# Mutational analysis of a minibinder against a Zavarzinia ArsR family regulator

A loop proline, with a leucine beside it, was the landmark of the site on the target, an ArsR family transcriptional regulator from Zavarzinia. An 88-residue minibinder met this surface with two helices.

Target sequence: MSGIAQAWTAALRITMLRLLEGLPGRAANESILTDGVRAYAIMASRDQIAAQLAWLDEAGLVTSEEVGGLTLATLTQRGVDVAQGIAQHPGVKRPSPKA

Starting binder: SAEKEREIKELEKELEIYQFQISAGRKMLEKKEKRLERLKQRRESGEEVEEEIRRLEREIDDMKFILSIFEKHHKNAKEELEALKKQS

The predicted pose of the binder on its target:
Amino acid sequence: MSGIAQAWTAALRITMLRLLEGLPGRAANESILTDGVRAYAIMASRDQIAAQLAWLDEAGLVTSEEVGGLTLATLTQRGVDVAQGIAQHPGVKRPSPKA
Amino acid sequence: SAEKEREIKELEKELEIYQFQISAGRKMLEKKEKRLERLKQRRESGEEVEEEIRRLEREIDDMKFILSIFEKHHKNAKEELEALKKQS
Repeated sequence: MSGIAQAWTAALRITMLRLLEGLPGRAANESILTDGVRAYAIMASRDQIAAQLAWLDEAGLVTSEEVGGLTLATLTQRGVDVAQGIAQHPGVKRPSPKA
Repeated sequence: SAEKEREIKELEKELEIYQFQISAGRKMLEKKEKRLERLKQRRESGEEVEEEIRRLEREIDDMKFILSIFEKHHKNAKEELEALKKQS
């Protein structure tokens, strides 16, 4: 994977985590997340969002549940810590300070 | 049919989740807007809270945007559910 693709993927992951962290219940399905990341100029397909949810689940940063034919992802405590910058994970870009 | 009934139940679950998140998100937004109003009063009394106000305004804008996404998906799922029920 090229360094640009790795950087883009790491940025998508932290964007998804920060989005989830700010939501009621810290959860959203892949359709919500696909639309949500576009506010941060990340144009990801539904399939790309689903692939990253699977990665985040394996990494222990979210848990997944099938609801209505969609994957509902919920942050774990470790996922919260990474989104807040309290913890780091090697596949996730470190969150920048809010400007 | 059995497939249609399953689709209806799945959409009803999806709608329930959206409704919960919309309701909870609106309460979160209301609390943030009340906090913003209190910060603006403190600024008028001379406190240096400009950065806190800017941060909170961005949080409010982000929450409004995300709520609009949930409301869009809720509306679409509700319309789909109504269409399925009319096919019976």

Helix 1 lay against target Pro24 and reached to Asn29, Val67 and Gly68. Helix 2 covered target Leu19, Leu23 and Ile32 and made polar contacts with Asp35. All structures and changes in binding were computational predictions, and none was checked by experiment. Each mutant was compared with its parent, the best design at that point.

## 1. K9R

Binder Lys9, in helix 1, had no persistent contact with the target. Its mutation to arginine was predicted to be tolerated without benefit, and the parent was kept. Arg9 retained the positive charge and likewise stayed off the interface.

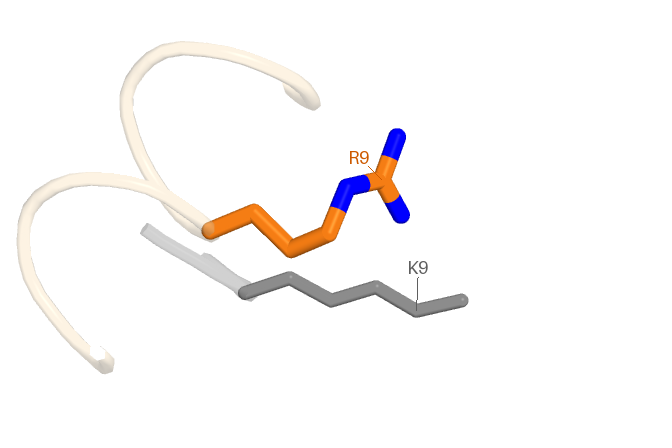
K9R is shown with the old side chain in gray and the new in orange; target residues, blue in other close-ups, are too distant to appear. Here and below, any dashes link polar atoms that lie close in one sampled model; the text follows the consensus of the predictions, so the two can differ.

## 2. Y18L, A24S, R58L

In helix 1, binder Tyr18 hydrogen-bonded to target Asn29 and leaned on Ile32, while binder Ala24 touched target Pro24. Arg58, in helix 2, had no stable partner. The mutant greatly underperformed in silico and could not be placed reliably on the target. Leucine lacks tyrosine's ring and hydroxyl, and serine brings polarity to a nonpolar contact, so either could have contributed.

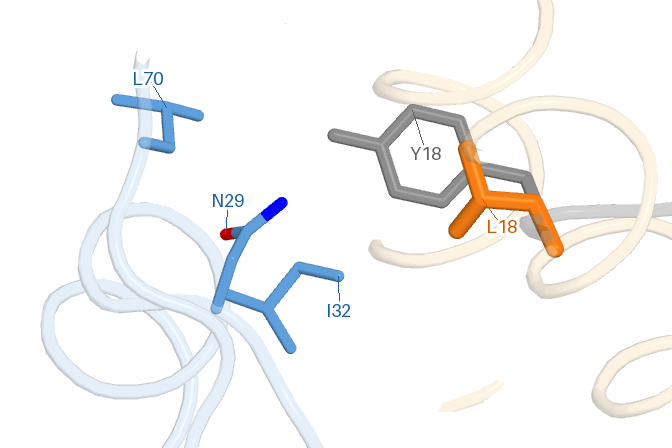
Y18L is shown with target Asn29, Ile32 and Leu70.

## 3. Y18R, R58Y, I69K

This mutant replaced binder Tyr18, the partner of target Asn29 and Ile32, along with the unengaged Arg58 and with Ile69, which rested on target Ile32 and Asp35 from helix 2. The combination was predicted to be severely damaging. No dependable binding geometry emerged. Placing charged side chains around the hydrophobic Ile32 was a plausible cause, although no mutation was tested alone.

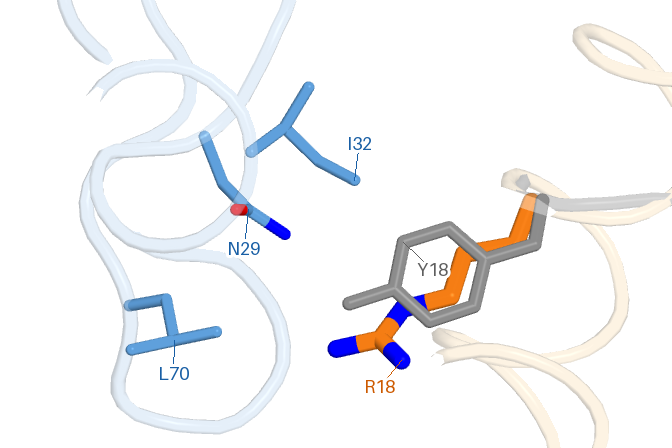
Y18R, overlaid on the parent's pose, is shown with target Asn29, Ile32 and Leu70.

## 4. G25N, R42K, E47G

Binder Gly25, in helix 1, grazed target Pro24, whereas Arg42 in the same helix and Glu47 in the binder's loop made no lasting contact. In silico, the mutant underperformed by a wide margin. Its position on the target was uncertain. Asparagine may have crowded the proline, or the new glycine may have loosened the turn between the helices.

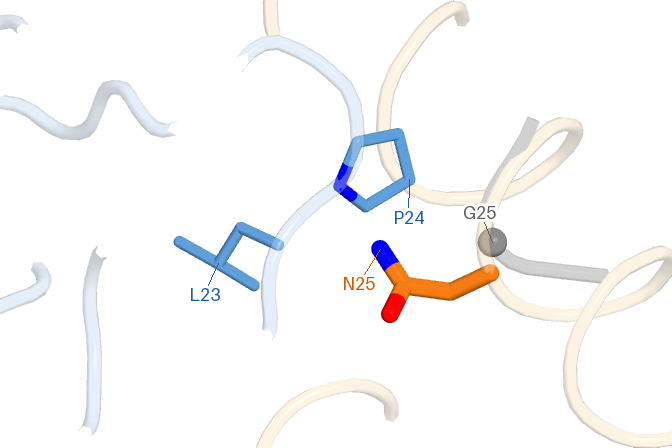
G25N is shown beside target Leu23 and Pro24.

## 5. D62F

Binder Asp62, in helix 2, made only glancing contact with target Tyr40. The phenylalanine mutant outperformed the parent in silico and replaced it. Phe62 settled against target Leu19 and Gly22. The gain could have come from this new packing or from removing a carboxylate, which is costly to shield from water, from the edge of a hydrophobic patch.

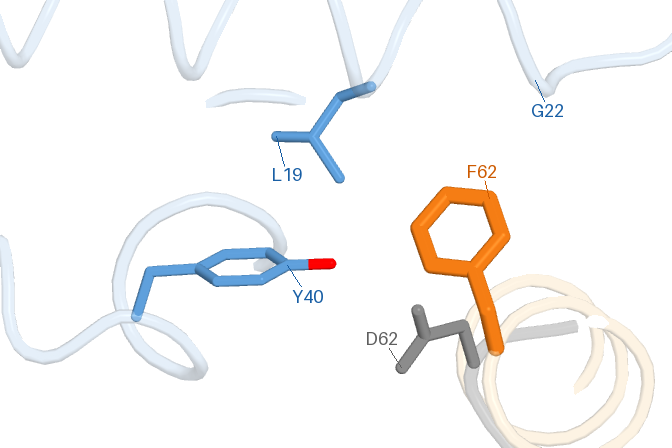
D62F is shown with target Leu19, Gly22 and Tyr40.

## 6. R58Y, I66W, H73V

All three mutations fell in helix 2, where Arg58 was free, Ile66 touched target Leu23, and His73 lay against target Ser31 and Ile32 while hydrogen-bonding to Asp35. Together they were predicted to be highly damaging, and no trustworthy complex was obtained. Tryptophan may have been too bulky for the center of the interface, and valine could not have supplied the histidine's hydrogen bond.

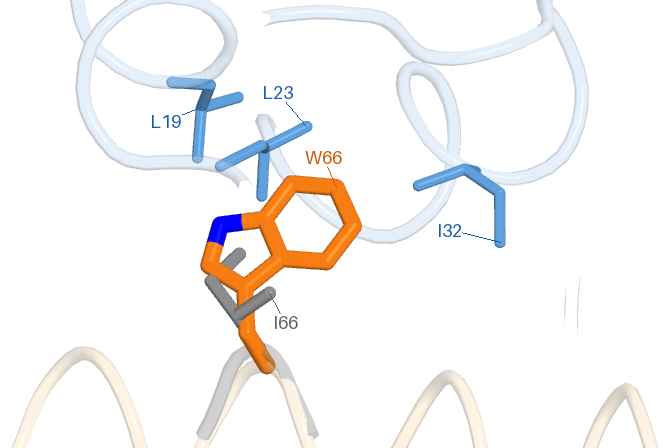
I66W, overlaid on the parent's pose, is shown with target Leu19, Leu23 and Ile32.

## 7. G25A

A methyl group was added at binder Gly25, which just reached target Pro24. This mutant underperformed in silico and was set aside. Ala25 still only brushed the proline, but binder Phe70 gained contact with that residue and binder Phe62 lost contact with target Gly22. Alanine usually stabilizes a helix relative to glycine, so a small shift in how the binder sat may have outweighed that benefit.

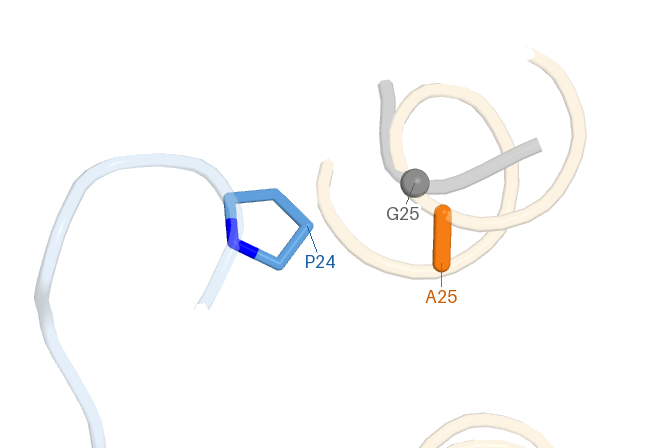
G25A is shown next to target Pro24.

## 8. E7R, K13A, S68V

Binder Glu7 and Lys13, in helix 1, and Ser68, in helix 2, all lacked regular target partners. Mutating them together was predicted to be advantageous, and all three changes were carried forward. Ala13 lightly touched target Val67 and Gly68, binder Arg7 and Val68 remained unengaged, and binder Phe62 gained contact with target Leu23. These modest differences did not clearly explain the improvement or single out a mutation.

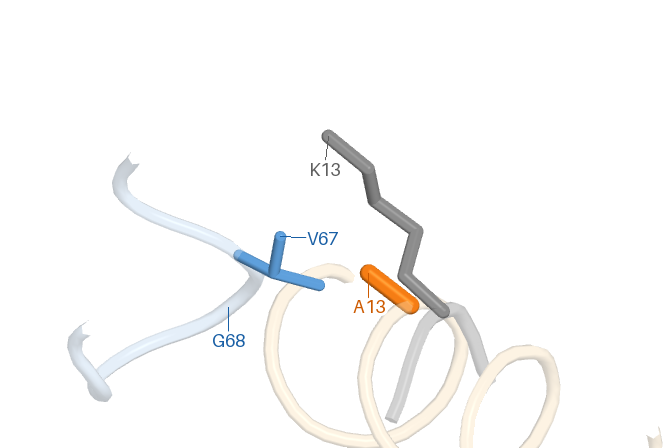
K13A is shown with target Val67 and Gly68.

## 9. E14Q

Binder Glu14, in helix 1, hydrogen-bonded to the backbone of target Gly69 and lay against Leu70. With glutamine there, the design outperformed in silico and became the parent. Gln14 kept the leucine contact, packed against target Gly68 and bonded to that residue's backbone instead. A neutral amide can both donate and accept hydrogen bonds, which probably suited this glycine loop better than a carboxylate did.

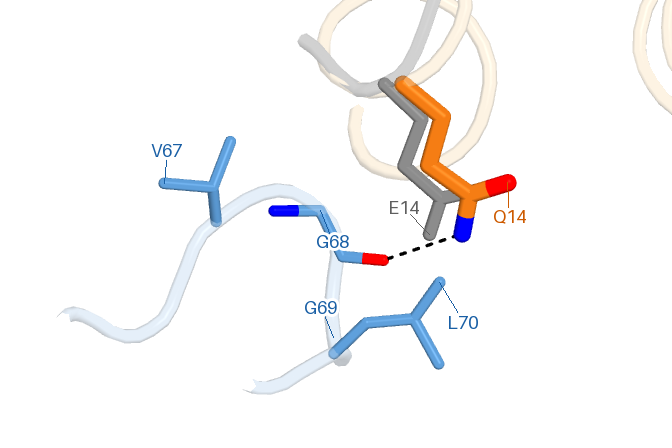
E14Q is shown with target Val67, Gly68, Gly69 and Leu70.

## 10. K40L

Binder Lys40 sat late in helix 1, outside the interface. Leucine was predicted to be tolerated but offered no advantage and was not retained. It found no target partner either, consistent with a position that mattered little to recognition.

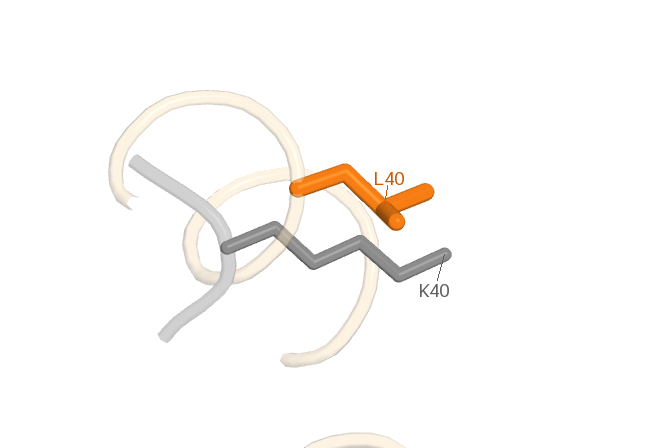
K40L is shown with no target residue near enough to be drawn.

## 11. F62G

This mutation removed the ring of binder Phe62, which covered target Leu19 and Gly22. The mutant roughly matched the parent in silico, and phenylalanine stayed. Gly62 made no sustained contact, so the ring's packing appeared dispensable in this background. The earlier gain from D62F may therefore have owed more to losing aspartate than to acquiring phenylalanine.

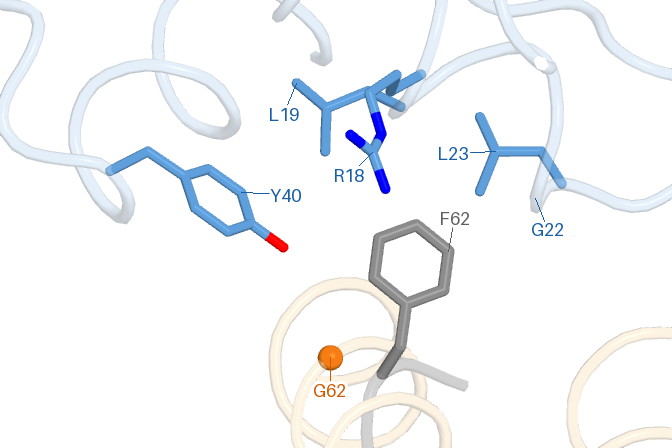
F62G is shown with target Arg18, Leu19, Gly22, Leu23 and Tyr40.

## 12. E51A, F62R, F70L

In helix 2, Glu51 was unengaged, Phe62 contacted target Leu19 and Gly22, and Phe70 bridged target Leu23 and Ile32. The triple mutation was predicted to be tolerated, leaving the parent unchanged. Arg62 approached the like-charged target Arg18, and binder Leu70 kept only the Leu23 contact. New packing of binder Phe20 and Gln21 against target Pro24 may have offset these apparent drawbacks.

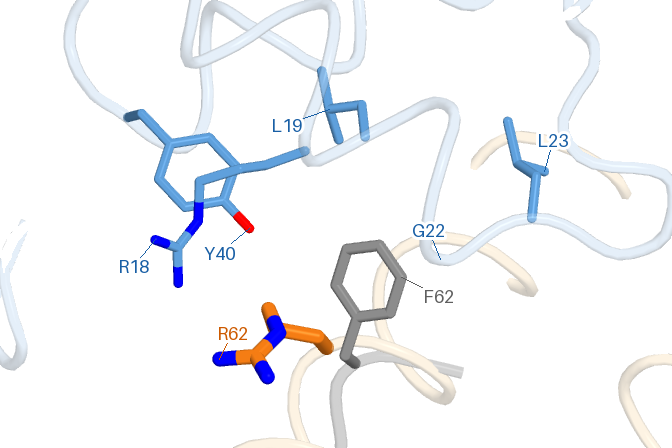
F62R is shown with target Arg18, Leu19, Gly22, Leu23 and Tyr40.

## 13. E10R, A13Y, E51D

In helix 1, Glu10 rested on target Gly68 and Gly69, and Ala13 skimmed target Val67 and Gly68; binder Glu51 had no partner. The mutant underperformed heavily in silico. Arg10 retained only Gly68, and Tyr13 packed against Val67. Binder Gln14 lost its hold on Gly68 and bonded to the Val67 backbone instead. The larger side chains may have pushed this target loop out of register, although their separate effects were unresolved.

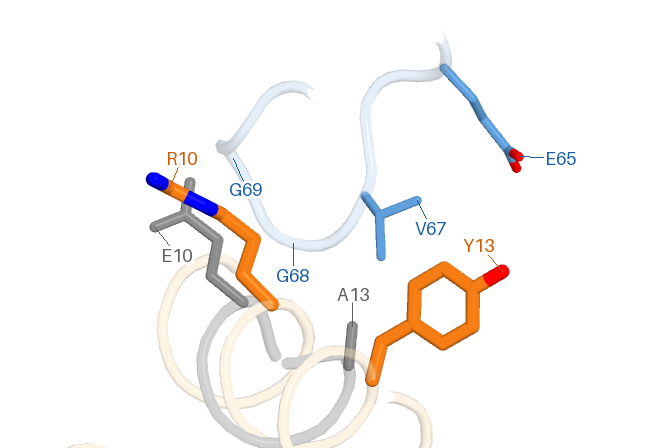
E10R and A13Y are shown with target Glu65, Val67, Gly68 and Gly69.

## 14. F70Y

A hydroxyl was added to binder Phe70, whose ring lay on target Leu23 and Ile32. The mutation was predicted to be damaging and was not adopted. Tyr70 nevertheless preserved that packing and formed a hydrogen bond to the backbone of target Ala27. The bond perhaps failed to repay the cost of burying a polar group in a largely nonpolar site.

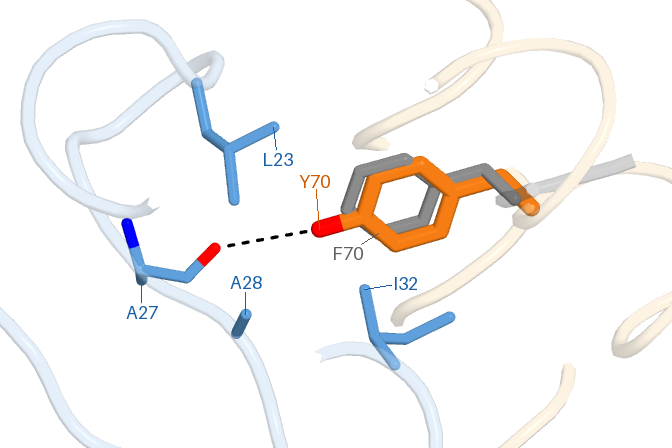
F70Y is shown with target Leu23, Ala27, Ala28 and Ile32.

## 15. G25A, I66F, S88Q

Binder Gly25 was in marginal contact with target Pro24, Ile66 touched target Leu23, and the C-terminal Ser88 was free. The mutant outperformed in silico and became the parent, with all three mutations.

Phe66 spanned target Leu19, Leu23, Ile32 and Gly36, while binder Ala25 and Gln88 added no contacts. Elsewhere, binder Arg58 bonded to the backbone of target Ala99, binder Phe70 reached target Pro24, and binder Gln21 lost its bond to that proline's backbone. Since G25A alone had been unfavorable in an earlier parent, fuller packing by Phe66 was a plausible explanation, but no mutant isolated it.

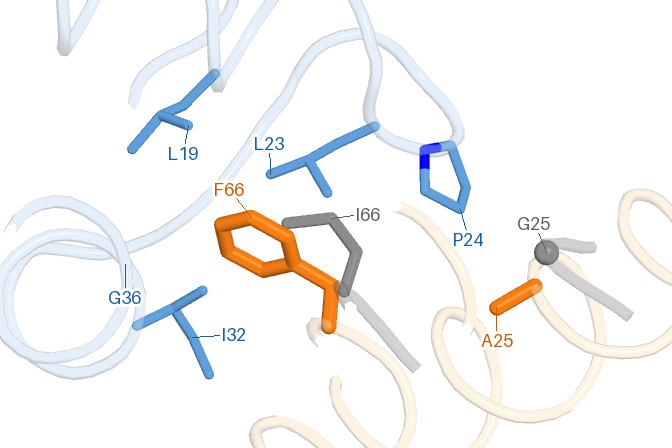
I66F and G25A are shown with target Leu19, Leu23, Pro24, Ile32 and Gly36.

## 16. Y18F, F66L, K72A

Binder Tyr18 bonded to target Asn29 and touched Ile32, Phe66 filled the patch around target Leu23, and Lys72, in helix 2, formed a salt bridge with target Asp35. Changing all three was predicted to be strongly damaging. Phe18 kept Ile32 but lost the hydrogen bond, Leu66 reached only Leu23, and the salt bridge vanished. Binder Phe62 traded target Gly22 and Leu23 for Ala39 and Tyr40, and binder Arg58 lost its bond to target Ala99. The polar and packing losses may have compounded one another.

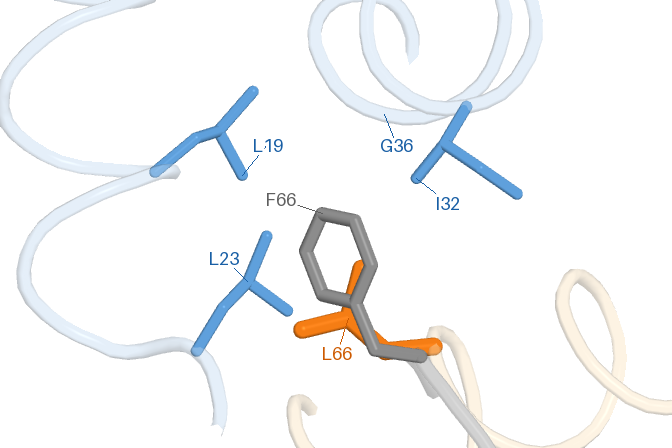
F66L is shown with target Leu19, Leu23, Ile32 and Gly36.

## The resulting design

Mutant 15 was the best overall and far outperformed the starting binder in silico, with a confidently predicted interface. It carried E7R, K13A, E14Q, G25A, D62F, I66F, S68V and S88Q.

Final binder: SAEKERRIKELEAQLEIYQFQISAARKMLEKKEKRLERLKQRRESGEEVEEEIRRLEREIDFMKFFLVIFEKHHKNAKEELEALKKQQ

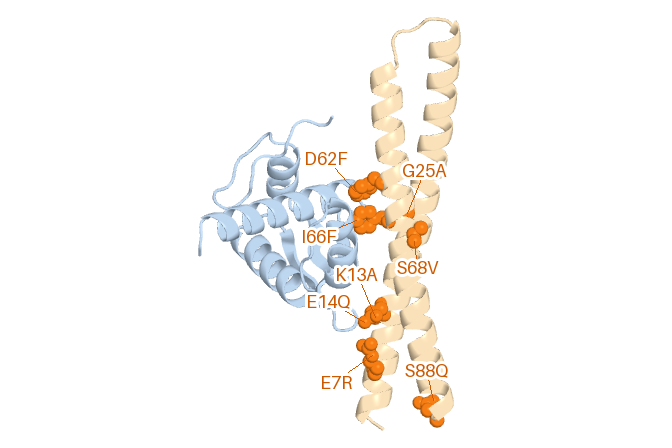
The final complex is shown with the target in pale blue, the binder in pale orange and side chains that differ from the start as orange spheres.

## What the predictions favored

The predictions favored nonpolar cover over target Leu19, Leu23 and Ile32, supplied by binder Phe66, Ile69 and Phe70. Leucine at binder position 70 was tolerated in one combination, whereas tyrosine was unfavorable despite its extra hydrogen bond. Position 62 was permissive, and avoiding aspartate there seemed to matter more than size. Binder Ala24, Met28 and Met63 provided nonpolar contact with target Pro24.

Around this core, the preferred design used a neutral amide, Gln14, against the backbone of target Gly68, with a small residue beside it at binder position 13. It also retained Tyr18 for target Asn29, Gln21 for the backbone of target Ala27, and Lys72 and His73 for target Asp35. Every mutant that altered Tyr18, Lys72 or His73 fared much worse, though always with other mutations present.

With the same caveat, the predictions argued against bulky residues facing the target's glycine loop, new charges beside target Ile32, polar replacements at binder positions 24 and 25, and tryptophan or leucine at binder position 66. Single mutations away from the interface brought no predicted gain.